# Reshaping a nanobody against a Rhodobacterales aldolase

Target aldolase: MIHDPPLNAPNGAQVYVLRPRDTLRVDPVPIAQMVDALGEIGAEEAICLKLEDLTRHMRRICDFHNACDFEGLATRARSVVDLGDCIGLPLLAKVARDVVISVRNSDDMAVAATVARLTRIADVALFEVGNMQDQGA

Starting nanobody, numbered sequentially along the chain: QVQLVESGGGLVQAGGSLRLSCAASGSISSLYIMGWYRQAPGKERELVAAISLRNGNLYYADSVKGRFTISRDNAKNTVYLQMNSLKPEDTAVYYCAAWDDLRAKLYWGQGTQVTVSS

All structures and outcomes here are computed predictions, not measurements.

## The tyrosines facing target D123

Binder Y32 and Y59 both hydrogen-bond to target D123. After Y32R/Y59K, does the nanobody bind more or less avidly? Far less avidly, the prediction says, and no reliable pose emerges. Positive charges might seem to suit an aspartate, but probably cannot replace the rings' packing.

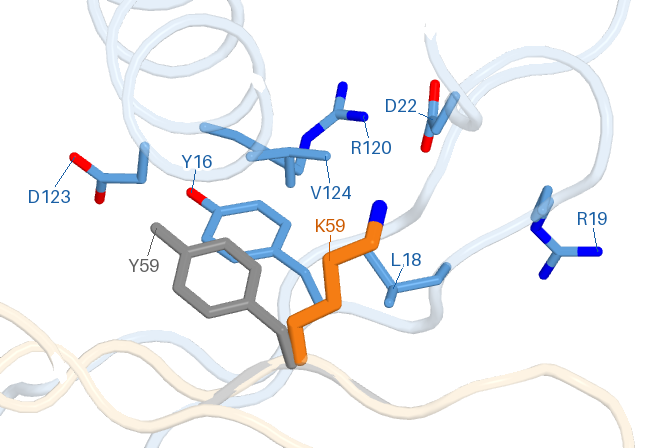
Y59K overlaid on the starting pose near target Y16, R120 and D123, with the old side chain gray, the new one orange and target residues blue. The close-ups each come from a single predicted structure, whose polar contacts are dashed; a bond that most other predictions lack is treated as absent in the text.

Is Y32R/L58G/Y59I favourable, given that it also alters binder L58, whose backbone pairs with target Q14 and Y16? It is predicted to be highly unfavourable, leaving the binder's placement uncertain. Isoleucine lacks tyrosine's hydroxyl, and glycine may loosen the paired strand.

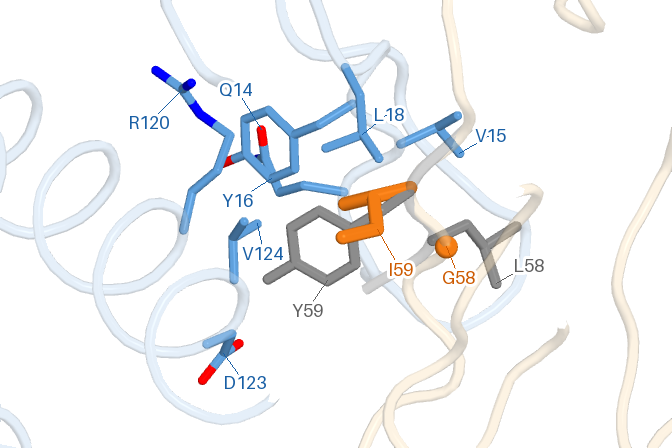
Y59I/L58G overlaid on the starting pose near target Q14, V15, Y16 and D123.

Binder I33 rests against target D123 and F127, while binder A98 grazes that phenylalanine. Is I33E/Y59H/A98L tolerated? No, predicted affinity falls sharply, with no convincing complex. A glutamate beside target D123 could be repelled, though any of these replacements may contribute.

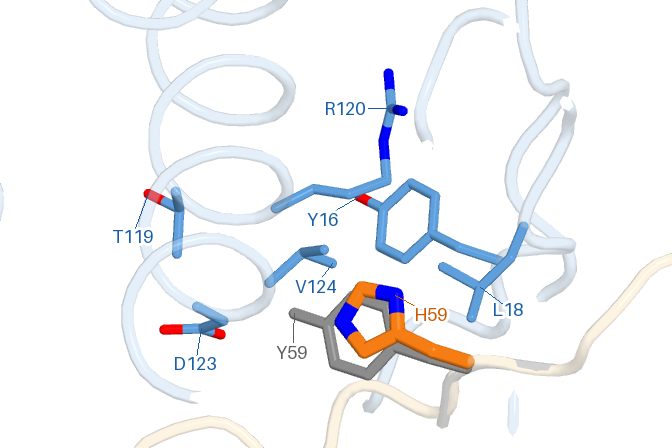
Y59H overlaid on the starting pose near target Y16, R120 and D123.

## The loops around target F127

Binder L58 touches target V15, binder D101 meets target T55, and binder L106 covers target F127, G130 and N131. Is there any benefit from L58F/D101N/L106T? None: it is a major predicted liability, with no dependable pose. The shorter threonine may leave target F127 poorly covered.

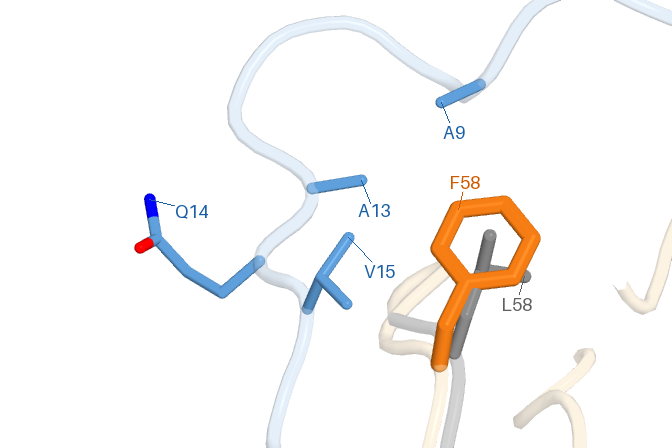
L58F near target A13, Q14 and V15.

Binder G35 brushes target F127, binder N57 bonds to the backbone of target Q14, and binder A104 touches target E52. Would G35P/N57D/A104I give a better binder? No, a much worse one is predicted, and its docking is unresolved. Proline may distort the binder's strand.

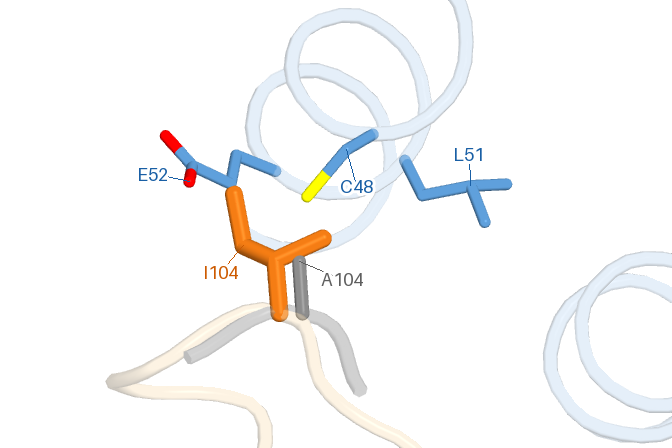
A104I overlaid on the starting pose near target C48, L51 and E52.

Binder W99 lies against target L51, L126 and F127; binder N55 skims target A13 and T119; binder R103 has no lasting contact. Which way does N55L/W99I/R103Y move binding? Steeply downward in the model, without a credible pose. Losing the broad indole ring is a plausible cause.

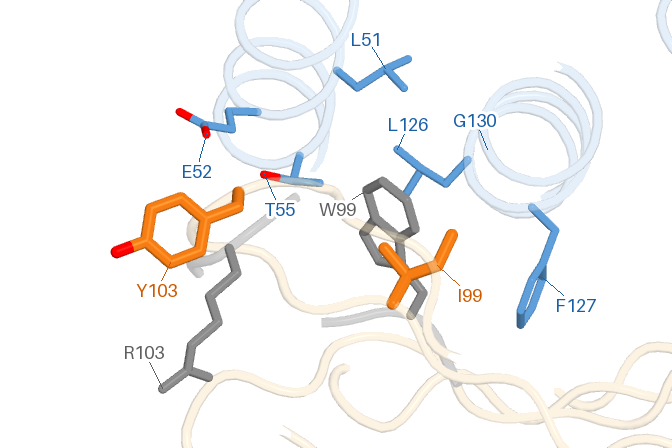
W99I/R103Y near target L51, E52, L126 and F127.

Binder N55 and A98 make only glancing contacts. After N55Y/A98Y, is binding more or less avid? Less avid, by prediction. Binder Y55 reaches target C62, but binder Y98 still only grazes target F127, and binder Y32 loses its packing against target D123. The added bulk may disturb the fit.

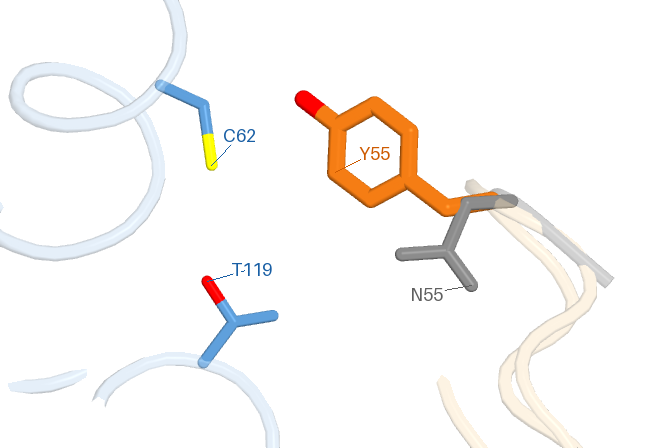
N55Y near target C62 and T119.

Binder G35 and L106 both border target F127. Is G35Y/L106Q favourable or unfavourable? Strongly unfavourable, as computed, with no trustworthy arrangement. Tyrosine may crowd the target's ring, while glutamine offers it a less hydrophobic partner.

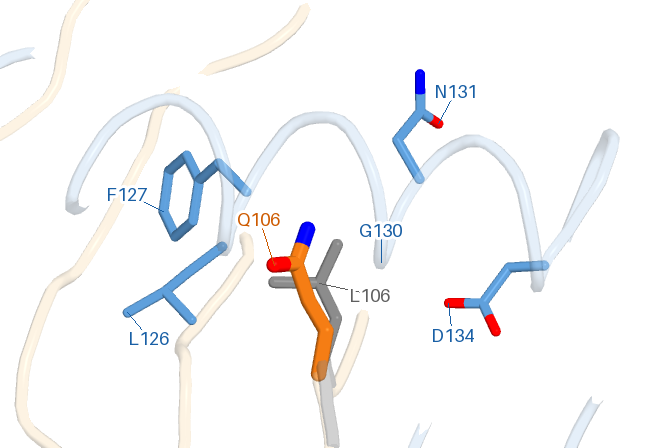
L106Q overlaid on the starting pose near target F127, G130 and N131.

Is W99V/D101Y, which replaces the indole beside target F127 and the aspartate beside target T55, tolerated? No, much predicted affinity is lost and the pose is uncertain. Valine is probably too small to fill the indole's space, although the tyrosine may also interfere.

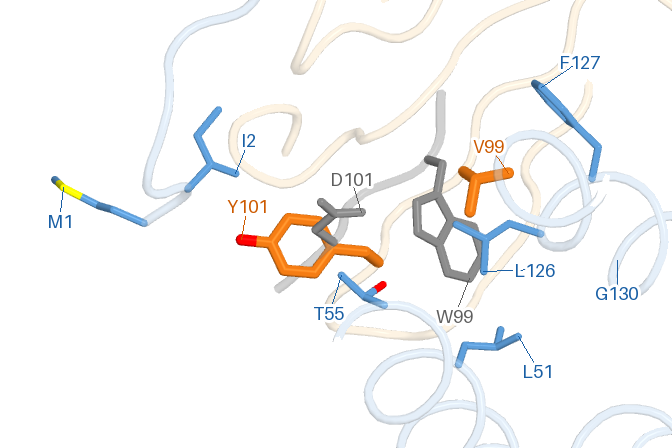
W99V/D101Y near target L51, T55, L126 and F127.

Binder M34 scarcely reaches target F127, whereas binder N57 and Y59 hydrogen-bond to target Q14 and D123, respectively. Does M34L/N57W/Y59Q bring any benefit? None: the predicted penalty is large, with no clear docking. Glutamine probably cannot reproduce the tyrosine's packing against target Y16, L18 and R120.

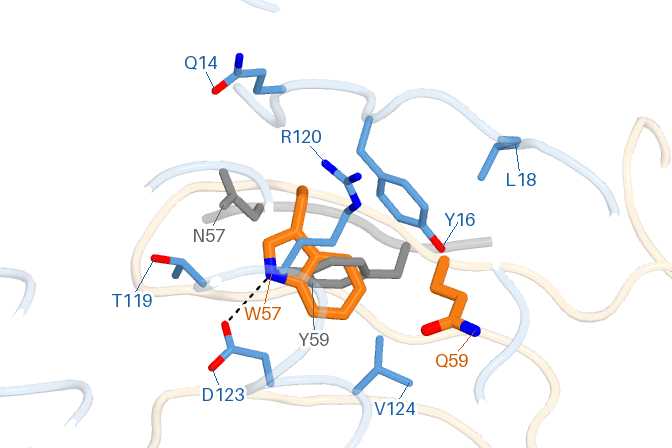
Y59Q/N57W near target Q14, Y16, L18 and D123.

## The face of the target helices

The parent, meaning the best design so far, is still the starting sequence. Its I33 meets target D123 and F127, its D101 target T55, and its A104 target E52. Would I33L/D101N/A104I give a better binder? Yes, a better one is predicted, and it becomes the parent.

Binder L33 adds target L126, binder N101 keeps target T55, and binder I104 adds target C48 and L51. Broader hydrophobic packing is the likely reason, though no replacement is tested alone. D101N and A104I each appeared in an earlier losing step, so a poor combination does not condemn every member.

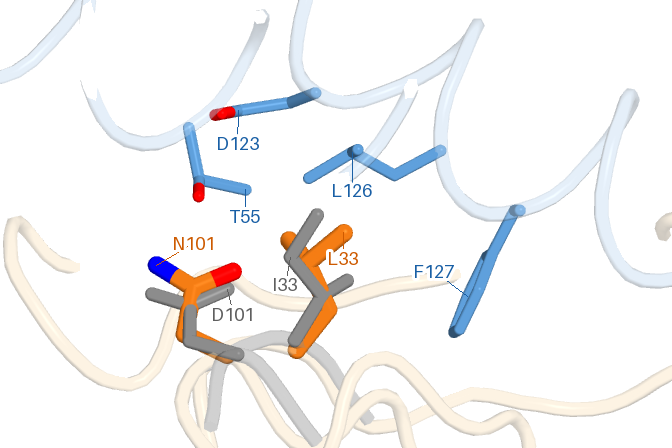
I33L/D101N near target T55, D123, L126 and F127.

Which way does binding move with Y32W/Y59G/A98G, replacing both tyrosines at target D123 and the alanine near target F127? Far downward from the new parent, in the prediction, with no settled pose. Removing both hydroxyls and an entire ring probably costs hydrogen bonds and packing together.

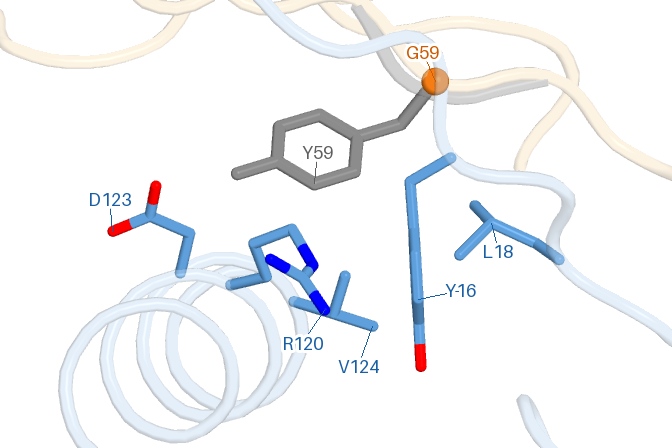
Y59G overlaid on the parent's pose near target Y16, L18, R120 and D123.

## The CDR2 edge and the CDR3 tip

Binder N55 lightly touches target A13 and T119, and binder L102 has no stable partner. Is N55H/L102D expected to bind more or less avidly? More avidly, and both replacements are carried forward. Binder H55 now rests on target T119, perhaps because its ring offers more surface. Binder D102 makes no persistent contact, so contacts cannot explain any part it plays.

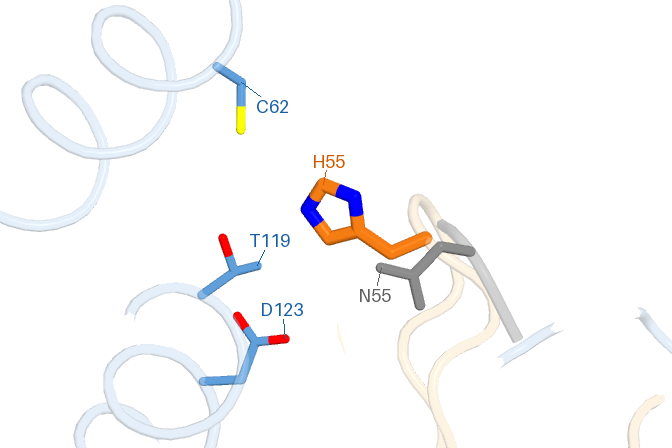
N55H near target C62, T119 and D123.

Binder S52 and G56 graze target D123 and A13, respectively, while binder L58 contacts target V15 and Y16. Is S52M/G56L/L58N favourable? It is predicted to be very unfavourable, and the binder cannot be placed reliably. Larger side chains may crowd the loop, and asparagine is a poor match for target V15.

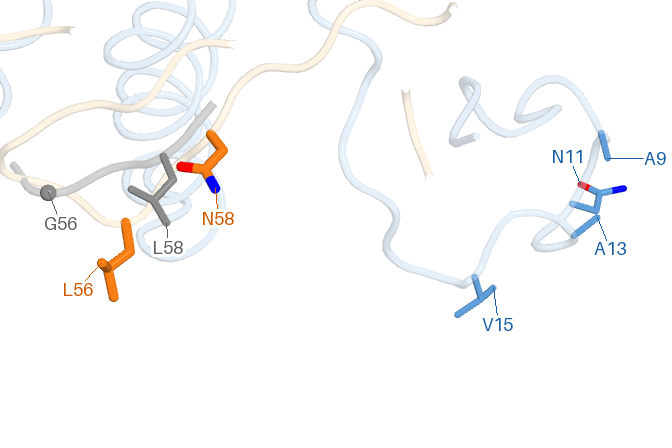
L58N/G56L near target N11, A13 and V15.

Binder G56 sits near target A13, and binder W99 and I104 share target L51. Is G56D/W99Y/I104L tolerated? No, modelled affinity drops greatly. Binder Y99 and L104 both miss target L51, and the leucine also loses target C48 while taking over target T55 from binder N101. Binder D56 only skims the target.

Binder D102 gains a salt bridge to target R59, and binder R45 reaches target Q135. These gains apparently cannot repay the lost hydrophobic packing.

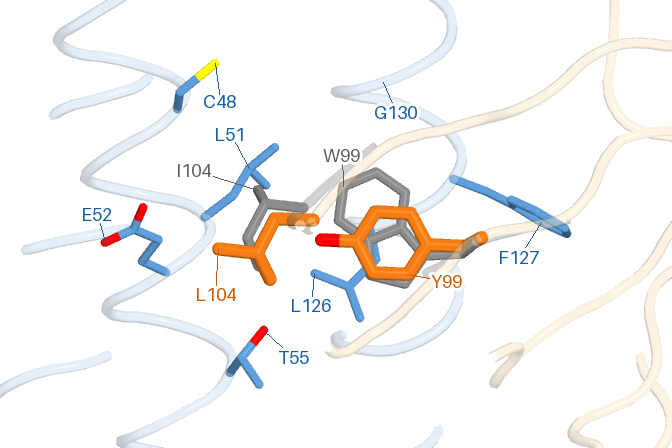
W99Y/I104L near target C48, L51, T55 and F127.

Binder S52 hardly reaches target D123, and binder R54 lies close to the like-charged target R59. Is there any benefit from S52N/R54G? Yes, a predicted benefit, and both are kept. Binder N52 hydrogen-bonds to target D123, while binder G54 has no steady contact.

The pose shifts, costing binder Y32 its packing against target D123, binder L58 its backbone bond to target Y16, and binder Y59 its contact with target R120. The new bond and relief from repulsion may together outweigh these losses.

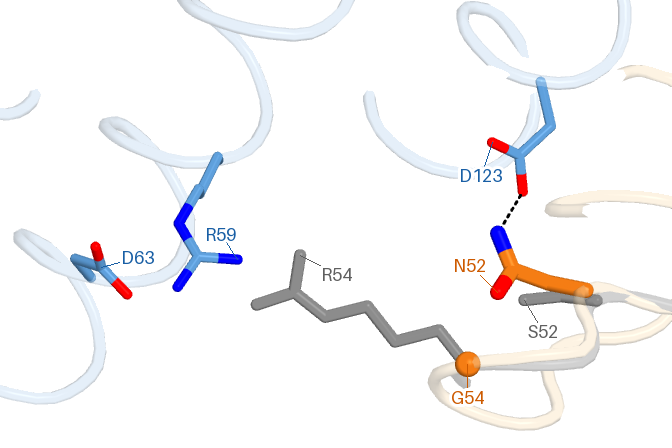
S52N/R54G near target R59, D63 and D123.

## The whole interface

The best design carries I33L/S52N/R54G/N55H/D101N/L102D/A104I. It is predicted to bind far better than the start, with a confidently modelled interface.

Final nanobody: QVQLVESGGGLVQAGGSLRLSCAASGSISSLYLMGWYRQAPGKERELVAAINLGHGNLYYADSVKGRFTISRDNAKNTVYLQMNSLKPEDTAVYYCAAWDNDRIKLYWGQGTQVTVSS

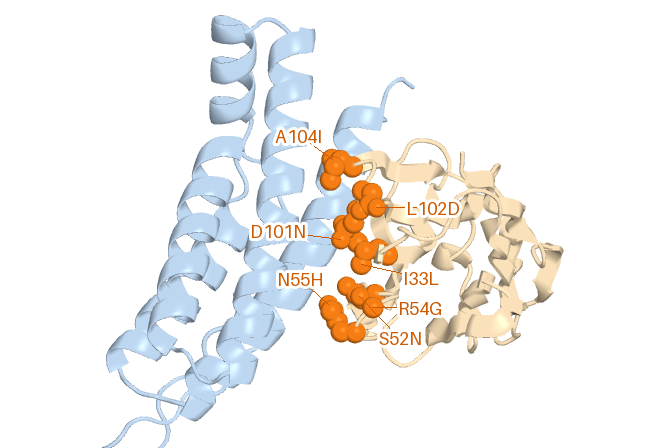
The final complex, with the target pale blue, the binder pale orange and side chains that differ from the start as orange spheres.

The predictions favour hydrophobic cover for target L126 and F127, supplied chiefly by binder L33, W99 and L106 with help from Y32, Y37 and L47. Binder I104 extends that cover to target C48 and L51. Around this core, they favour compact polar side chains: binder N52 at target D123, binder H55 at target T119 and binder N101 at target T55. The binder's framework residues Y37, R45 and W108, never varied, hydrogen-bond to target E128, N131 and D134, respectively.

The predictions argue against shrinking binder W99, making L106 polar, enlarging G35 or G56, or keeping a positive charge beside target R59. Every step replacing binder Y32, L58 or Y59 also fares badly, although their contacts dwindle in the final pose. Because replacements always come in groups, these preferences are inferences: preserve the aromatic core, extend its packing, and give target D123 a hydrogen-bond donor.